Substitutions in a minibinder against a dienelactone hydrolase family protein

The target is a dienelactone hydrolase family protein from Gammaproteobacteria. Its site comprises a run of β-strand with free backbone groups, a neighbouring hydrophobic surface, and a polar rim of helices and loops.

Target sequence: MNRWRYGVAVILGLAAMPAWAAMKTQPVEWKHQGTIFSGVLVYDDGDQDKRPGLVMVPNWKGVNESAIEKAKQLAGDDYVVLVADVYGKGVRPKTDAEAGPVATKLRNDRPLLRARALEAVNVLKAQVGKAPLDASRIGAVGFCFGGTTVLELARAGAPLAGVVSLHGGLGSP

Starting binder, 79 residues: QLYLNFVNIEANGIPITLVYKSKKPVKKSKRRVVLGEDYEVSEEMKEAFEILKKVLPIEKLLDILLKIELSDDEEEEEE

This is the structural model for those sequences.
């Protein structure tokens, strides 16, 4: 009786035990200037080797499943990725009509956008010791609205080793 | 002193900006690249790639553009 149940559990455990590491996704919350933000930390938890970090700023629909899937692809086994929230916890536009006003409000308040994006960089750096992060190698990548955001980070002199903007706005002060 | 360099690429119709710091300033330029084919790499792109590949998954980002279409939302965010 117990041997059968134990044997089944062991077999299922062995069959379910990954020969490969599982991709970890970890919600991360932080407060900045009275607003709570909710991002997602993404990395391969099966290796303890230190690796560079990425702040990933998603498109104008914010931190959602599509953004997390992109982050998993970027992370692989060689990066720690923070999917950055610059909108605030619970602000997750589902349609273009909802996203436009949210993104435009931030795009028109560049000091606020830069401050929120910089705080996301600080949050990623703070994961040292919790994730296998080499905080001396931090970059940023952004998609569309997120591309504009990471260009603002770069222009503001953020402590980043490099930035890539995909489909972002080229205009900046 | 370090310069903040911007290298602009249009890869398969998608604008990409590479930003890095170097002791050598780079003139602003725009290069067209067809991903999945051999392409000529300008001196500006070579420097950008060599610096950025140490801290960013440049090859993965380019591969994502080949394998994953950006969503309609991302294409519609044009300014």
């Amino acid at each position: 009786m117990n041997r059968w149940r134990y044997g089944v559990a062991v077999i299922l455990g062995l069959a379910a035990m990954p020969a490969w590491a599982a991709m970890k996704t970890q919600p991360v919350e932080w407060k900045h200037q009275g607003t709570i933000f909710s991002g997602v930390l993404v990395y391969d938890d099966g290796d303890q080797d230190k690796r560079p970090g990425l702040v990933m700023v998603p498109n104008w629909k914010g931190v959602n499943e599509s953004a997390i899937e992109k982050a998993k692809q970027l992370a692989g086994d060689d990066y720690v990725v923070l999917v950055a929230d610059v909108y605030g916890k619970g602000v997750r536009p589902k349609t273009d009509a909802e996203a436009g006003p949210v993104a435009t409000k931030l795009r028109n308040d560049r000091p606020l956008l830069r401050a929120r994006a910089l705080e996301a960089v600080n949050v990623l750096k703070a994961q040292v010791g919790k994730a296998p992060l080499d905080a001396s190698r931090i970059g940023a990548v952004g998609f569309c609205f997120g591309g504009t955001t990471v260009l603002e980070l770069a222009r503001a002199g953020a402590p980043l080793a490099g930035v890539v903007s995909l489909h972002g706005g080229l205009g900046s002060p | 002193q370090l310069y903040l360099n911007f290298v602009n690429i249009e890869a398969n119709g998608i604008p990409i900006t590479l930003v890095y710091k170097s002791k050598k300033p780079v003139k602003k330029s725009k290069r067209r690249v067809v991903l999945g084919e051999d392409y000529e790499v300008s001196e500006e792109m070579k420097e950008a790639f060599e610096i950025l590949k140490k801290v960013l998954p440049i090859e993965k980002l380019l591969d994502i553009l080949l394998k994953i279409e950006l969503s309609d939302d991302e294409e519609e965010e044009e300014e």

All structures here were computed, and every gain, loss or tie is likewise an estimate rather than a measurement.

In the starting model, the binder's second strand paired with target residues 163–167, its two helices covered the hydrophobic surface, and its acidic tail reached the rim. Each mutant was compared with the template, the best design up to that point. Residues below are the binder's unless assigned to the target.

1. Val19Trp and Pro57Phe were made together. Val19 had paired with target Val163, and Pro57 had rested against target Leu54, Leu74 and Tyr79. The mutant scored below the template and was dropped. Trp19 kept the backbone pairing and reached target Leu151 and Ala154, while Phe57 met target Pro52 and hydrogen-bonded through its backbone to target Tyr79. However, Ile16 and Leu18 lost their strand contacts, so either large ring may have displaced the binder.

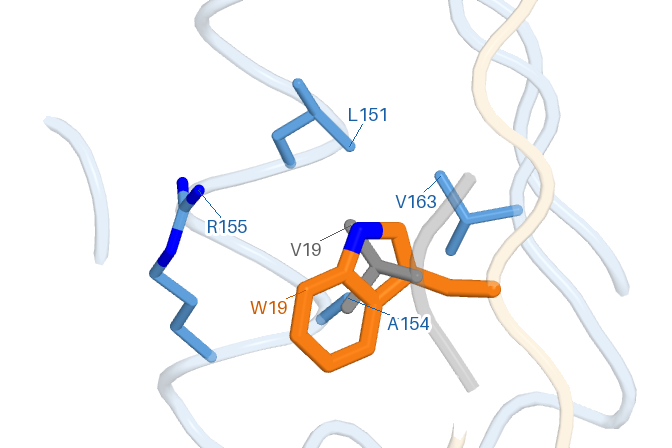
Val19Trp near target Leu151, Ala154, Arg155 and Val163, with the old side chain gray, the new one orange and target residues blue. The close-ups each come from a single predicted structure, whose polar contacts are dashed; the text follows the consensus of the predictions, so the two can differ.

2. Leu52Tyr and Leu65Ala altered leucines lying against target Gly162 and Leu166, respectively. The pair came out behind in the prediction and was discarded. Tyr52 added a hydrogen bond to the backbone of target Val163, and Ala65 touched target Phe143 and Leu166, but Leu56 lost several contacts. Crowding at 52 or lost hydrophobic bulk at 65 could be responsible.

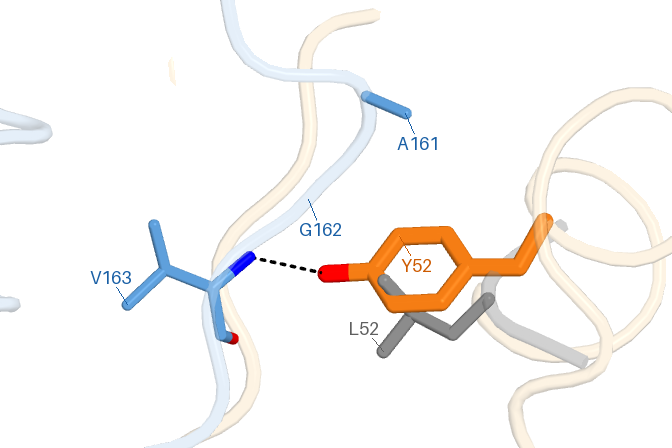
Leu52Tyr beside target Ala161, Gly162 and Val163.

3. Val19Trp was next combined with Lys53Met. Val19 had sat against target Val163, whereas Lys53 only grazed target Tyr79. This mutant scored far below the template and was rejected. It could not be placed reliably on the target, leaving no contacts to interpret. Tryptophan, shared with the first mutant, is the natural suspect, although it was never tested alone.

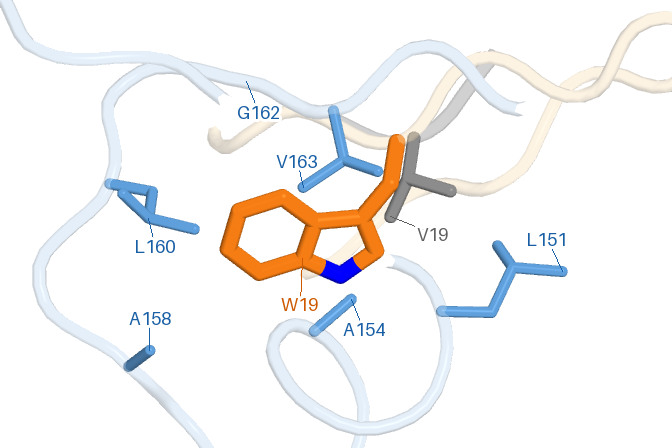
Val19Trp among target Leu151, Ala154, Ala158, Leu160, Gly162 and Val163.

4. Glu74Asp shortened a tail residue that hydrogen-bonded to target Asn59, formed a salt bridge with target Lys70 and touched target Cys144. The prediction was essentially unchanged, and glutamate stayed. Aspartate lost the cysteine contact but kept both polar interactions, suggesting that the carboxylate mattered more than its reach.

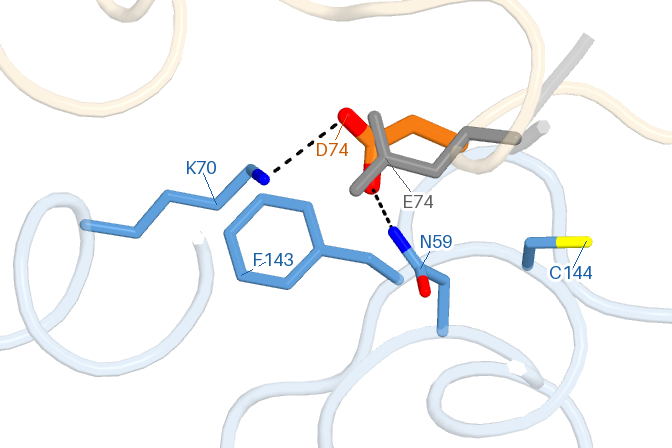
Glu74Asp with target Asn59, Lys70, Phe143 and Cys144.

5. Ile68Leu changed a second-helix residue that just brushed target Gln73. The mutant scored level with the template and was not adopted. Leucine leaned against target Lys70, while the tail lost some contacts, a trade that may have cancelled out.

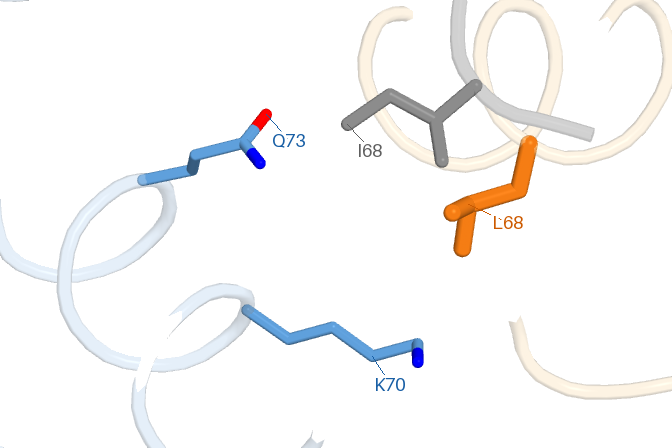
Ile68Leu next to target Lys70 and Gln73.

6. Asp73Ile removed a charge that paired with target Lys61 but also lay near target Asp96. The result was a tie, so the template stood. Isoleucine found no lasting partner. Losing a repulsion perhaps offset losing the salt bridge, or this part of the tail simply contributed little.

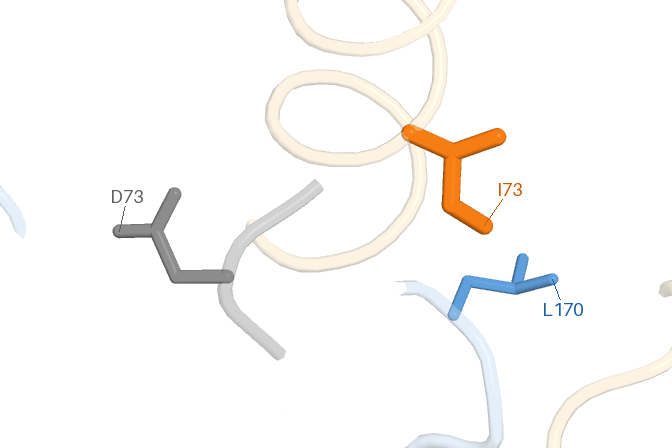
Asp73Ile near target Leu170, with the old binder laid onto the new pose.

7. Ile16Phe enlarged a strand residue in contact with target Leu166. Predicted binding was about the same, and isoleucine was retained. The ring met the same leucine as the binder shifted, so its extra surface apparently found nothing more to bury.

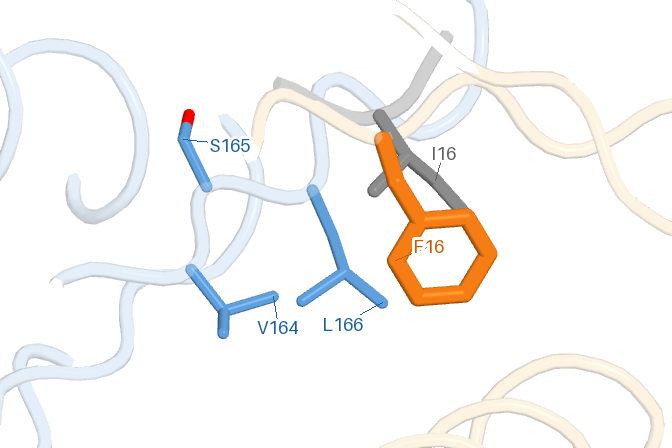
Ile16Phe alongside target Val164, Ser165 and Leu166.

8. Pro15Gly removed a ring that lay against target His167, from a residue also paired with that histidine's backbone. The mutant scored on a par with the template and was set aside. Glycine gave up the side-chain contact but preserved the hydrogen bond, probably the more useful interaction.

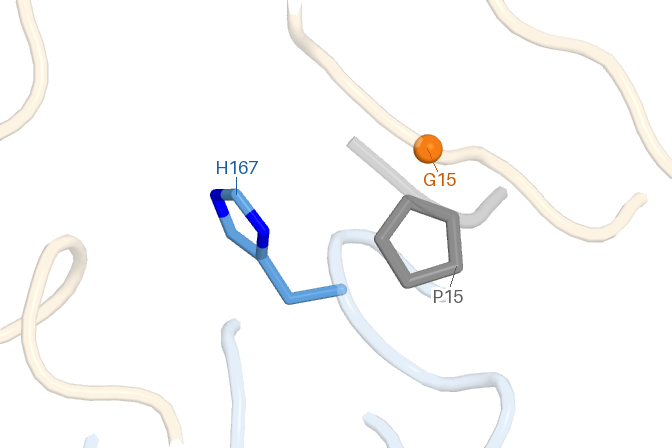
Pro15Gly beside target His167.

9. Ile16Tyr returned to the isoleucine facing target Leu166. It came out even in the prediction and was not kept. Tyrosine, like phenylalanine, held that contact, and its hydroxyl gained no partner. The position seemed to tolerate aromatic rings without rewarding them.

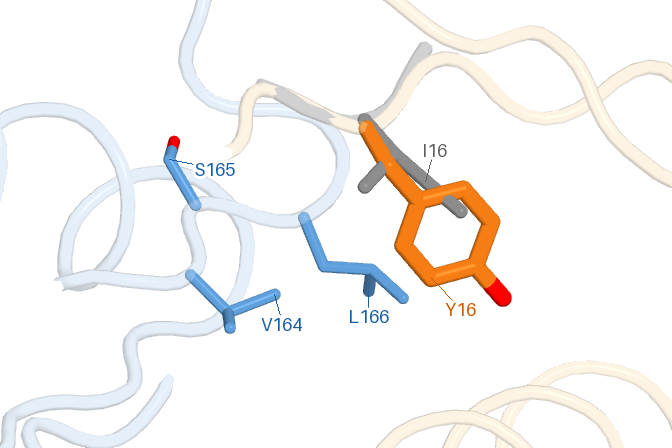
Ile16Tyr alongside target Val164, Ser165 and Leu166.

10. Leu4Met came with Asn12Glu. Leu4, on the first strand, had skimmed target Ala154, and Asn12, in a loop, had no persistent partner. The mutant was predicted to bind better and became the template. Met4 settled against target Ala154, while Glu12 still made no lasting contact. In the shifted pose, Ile14 reached target Leu166 and Lys21 hydrogen-bonded to the backbone of target Ala158. Both contacts had also appeared in neutral mutants, so they do not readily explain the gain.

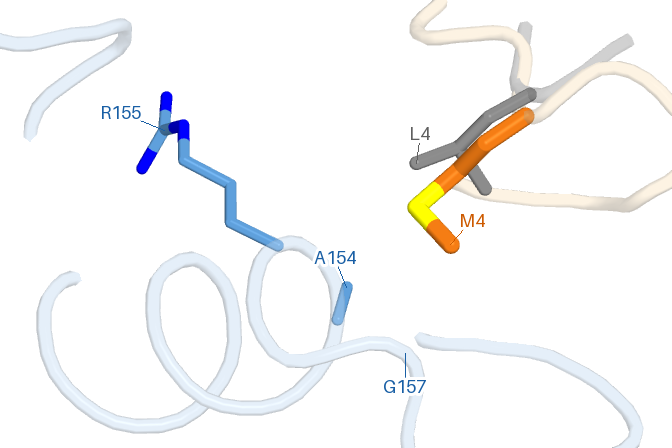
Leu4Met near target Ala154, Arg155 and Gly157.

11. Glu79Gln neutralized the last side chain, which had paired with target Arg107 at the start but had no regular partner in this template. The mutant scored below the template and was dropped. Gln79 was equally unattached, and several contacts reverted to their starting arrangement. Nothing local accounts for the loss.

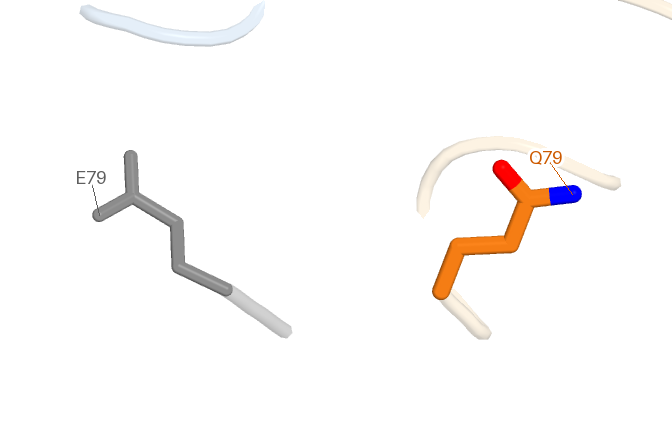
Glu79Gln, with the old binder laid onto the new pose and no target residue close enough to draw.

12. Val55Ala was paired with Glu79Gln. Val55 had touched target Ala161, while Glu79 had been free. Together they made no appreciable difference to the prediction, and neither was kept. Ala55 lay against target Arg137 instead, and Gln79 remained free. Either alanine compensated, or the glutamine penalty was not robust.

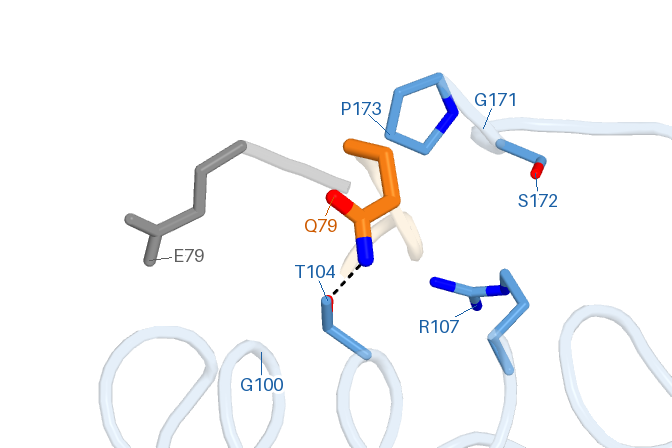
Glu79Gln near target Thr104 and Arg107, with the old binder laid onto the new pose.

13. Leu2Glu put a charge on an amino-terminal residue with no stable target contact. The mutant scored alongside the template, which was retained. Glutamate also stayed clear of the target, which probably explains the indifference.

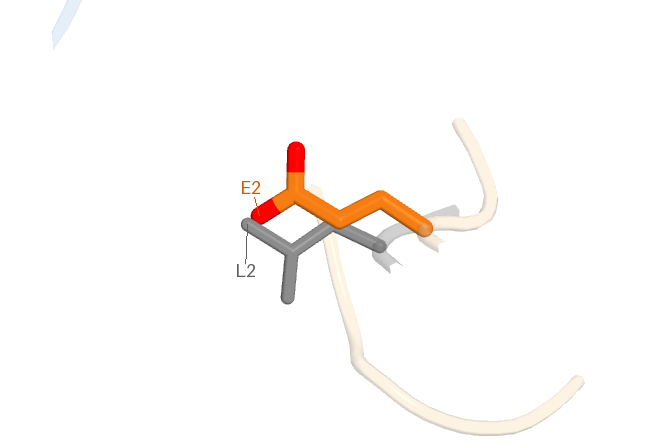
Leu2Glu, with no target residue close enough to draw.

14. Met4Leu restored the original residue opposite target Ala154 while leaving Glu12 in place. Predicted binding held steady, and the template kept methionine. Leucine made the same contact, so methionine appeared dispensable. This points toward Asn12Glu as the source of the tenth mutant's gain, presumably through an indirect effect on the loop or pose.

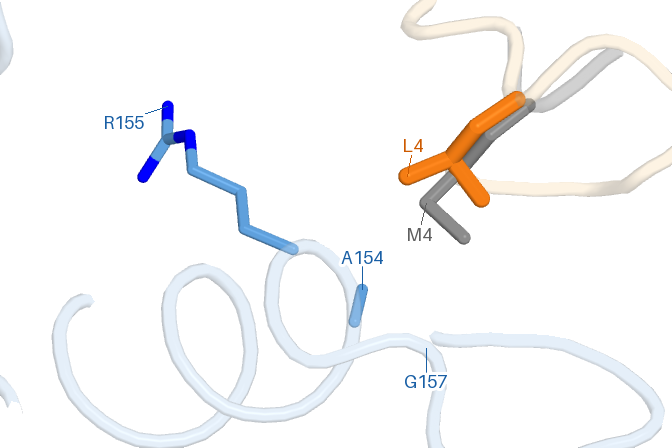
Met4Leu near target Ala154, Arg155 and Gly157.

15. Pro57Gly altered the turn between the helices, where proline rested against target Tyr79. The mutant came out ahead in the prediction and became the template. Gly57 hydrogen-bonded through its backbone to that tyrosine, Leu56 regained its own such bond and its contact with target Gly139, and Lys21 switched to the backbone of target Leu160. Unlike proline, glycine has an amide hydrogen to donate, and its flexibility probably let the turn settle. Phe57 had also bonded to the tyrosine in the first mutant, so that bond alone did not guarantee a gain.

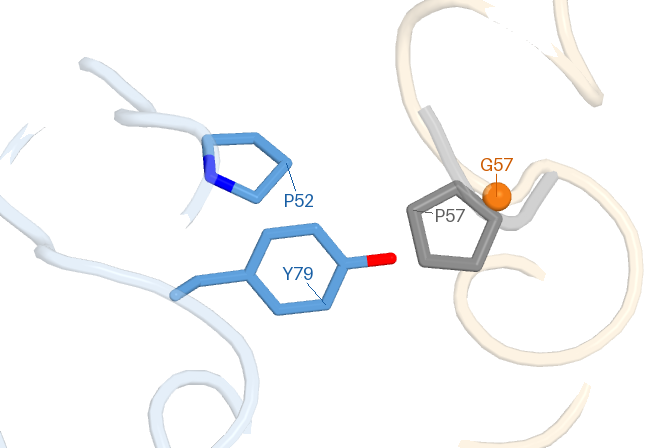
Pro57Gly beside target Pro52 and Tyr79.

16. Ile58Leu accompanied Glu79Gln, at positions only lightly touching target Val164 and Arg107, respectively. The mutant scored about the same as the template and was not adopted. Leu58 remained marginal, and Gln79 merely brushed target Thr104 and Arg107. Neither position seemed engaged enough to matter much here.

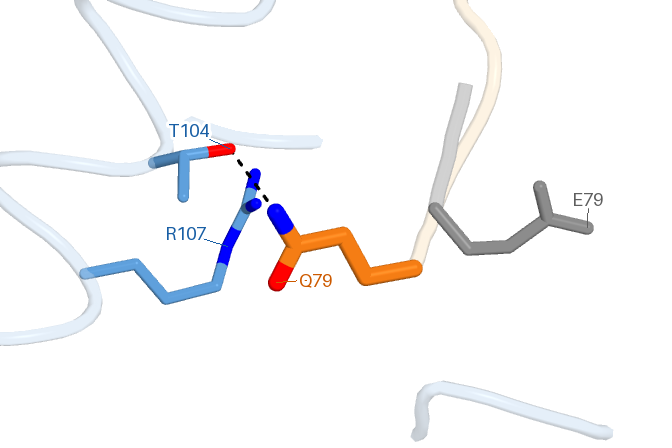
Glu79Gln near target Thr104 and Arg107.

The best design overall was the fifteenth mutant, carrying Leu4Met, Asn12Glu and Pro57Gly. It scored far above the starting binder, and its interface was modelled with confidence.

Final binder: QLYMNFVNIEAEGIPITLVYKSKKPVKKSKRRVVLGEDYEVSEEMKEAFEILKKVLGIEKLLDILLKIELSDDEEEEEE

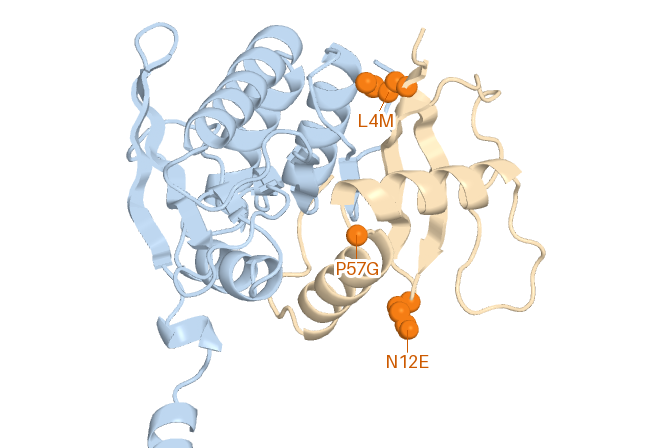
The final complex, with the target pale blue, the binder pale orange and side chains that differ from the start as orange spheres.

Against this target, the predictions favor a binder strand whose positions 15, 17 and 19 pair with the backbone of target His167, Ser165 and Val163. Hydrophobic side chains flank that pairing: methionine or leucine at 4 against target Ala154, Phe6 against target Leu151, and Ile14 and Leu18 against target Leu166 and Val164. On the helices, Leu56, Leu61, Ile64, Leu65 and Ile68 cover the surface around target Leu74, Gly139, Val141 and Phe143. Most of these were never varied alone, so their importance is inferred from the models.

The predictions also favor glycine at 57, with the turn's backbone bonded to target Tyr79, and probably glutamate at 12. At the rim, the modelled interface uses Lys60 against target Asp78, a carboxylate of either length at 74 against target Lys70, and Glu77 against the backbone of target Trp60 and Phe145. Aromatic bulk at 16 offered nothing. Tryptophan at 19, phenylalanine at 57, and tyrosine at 52 with alanine at 65 are best avoided, although each was seen only in double mutants.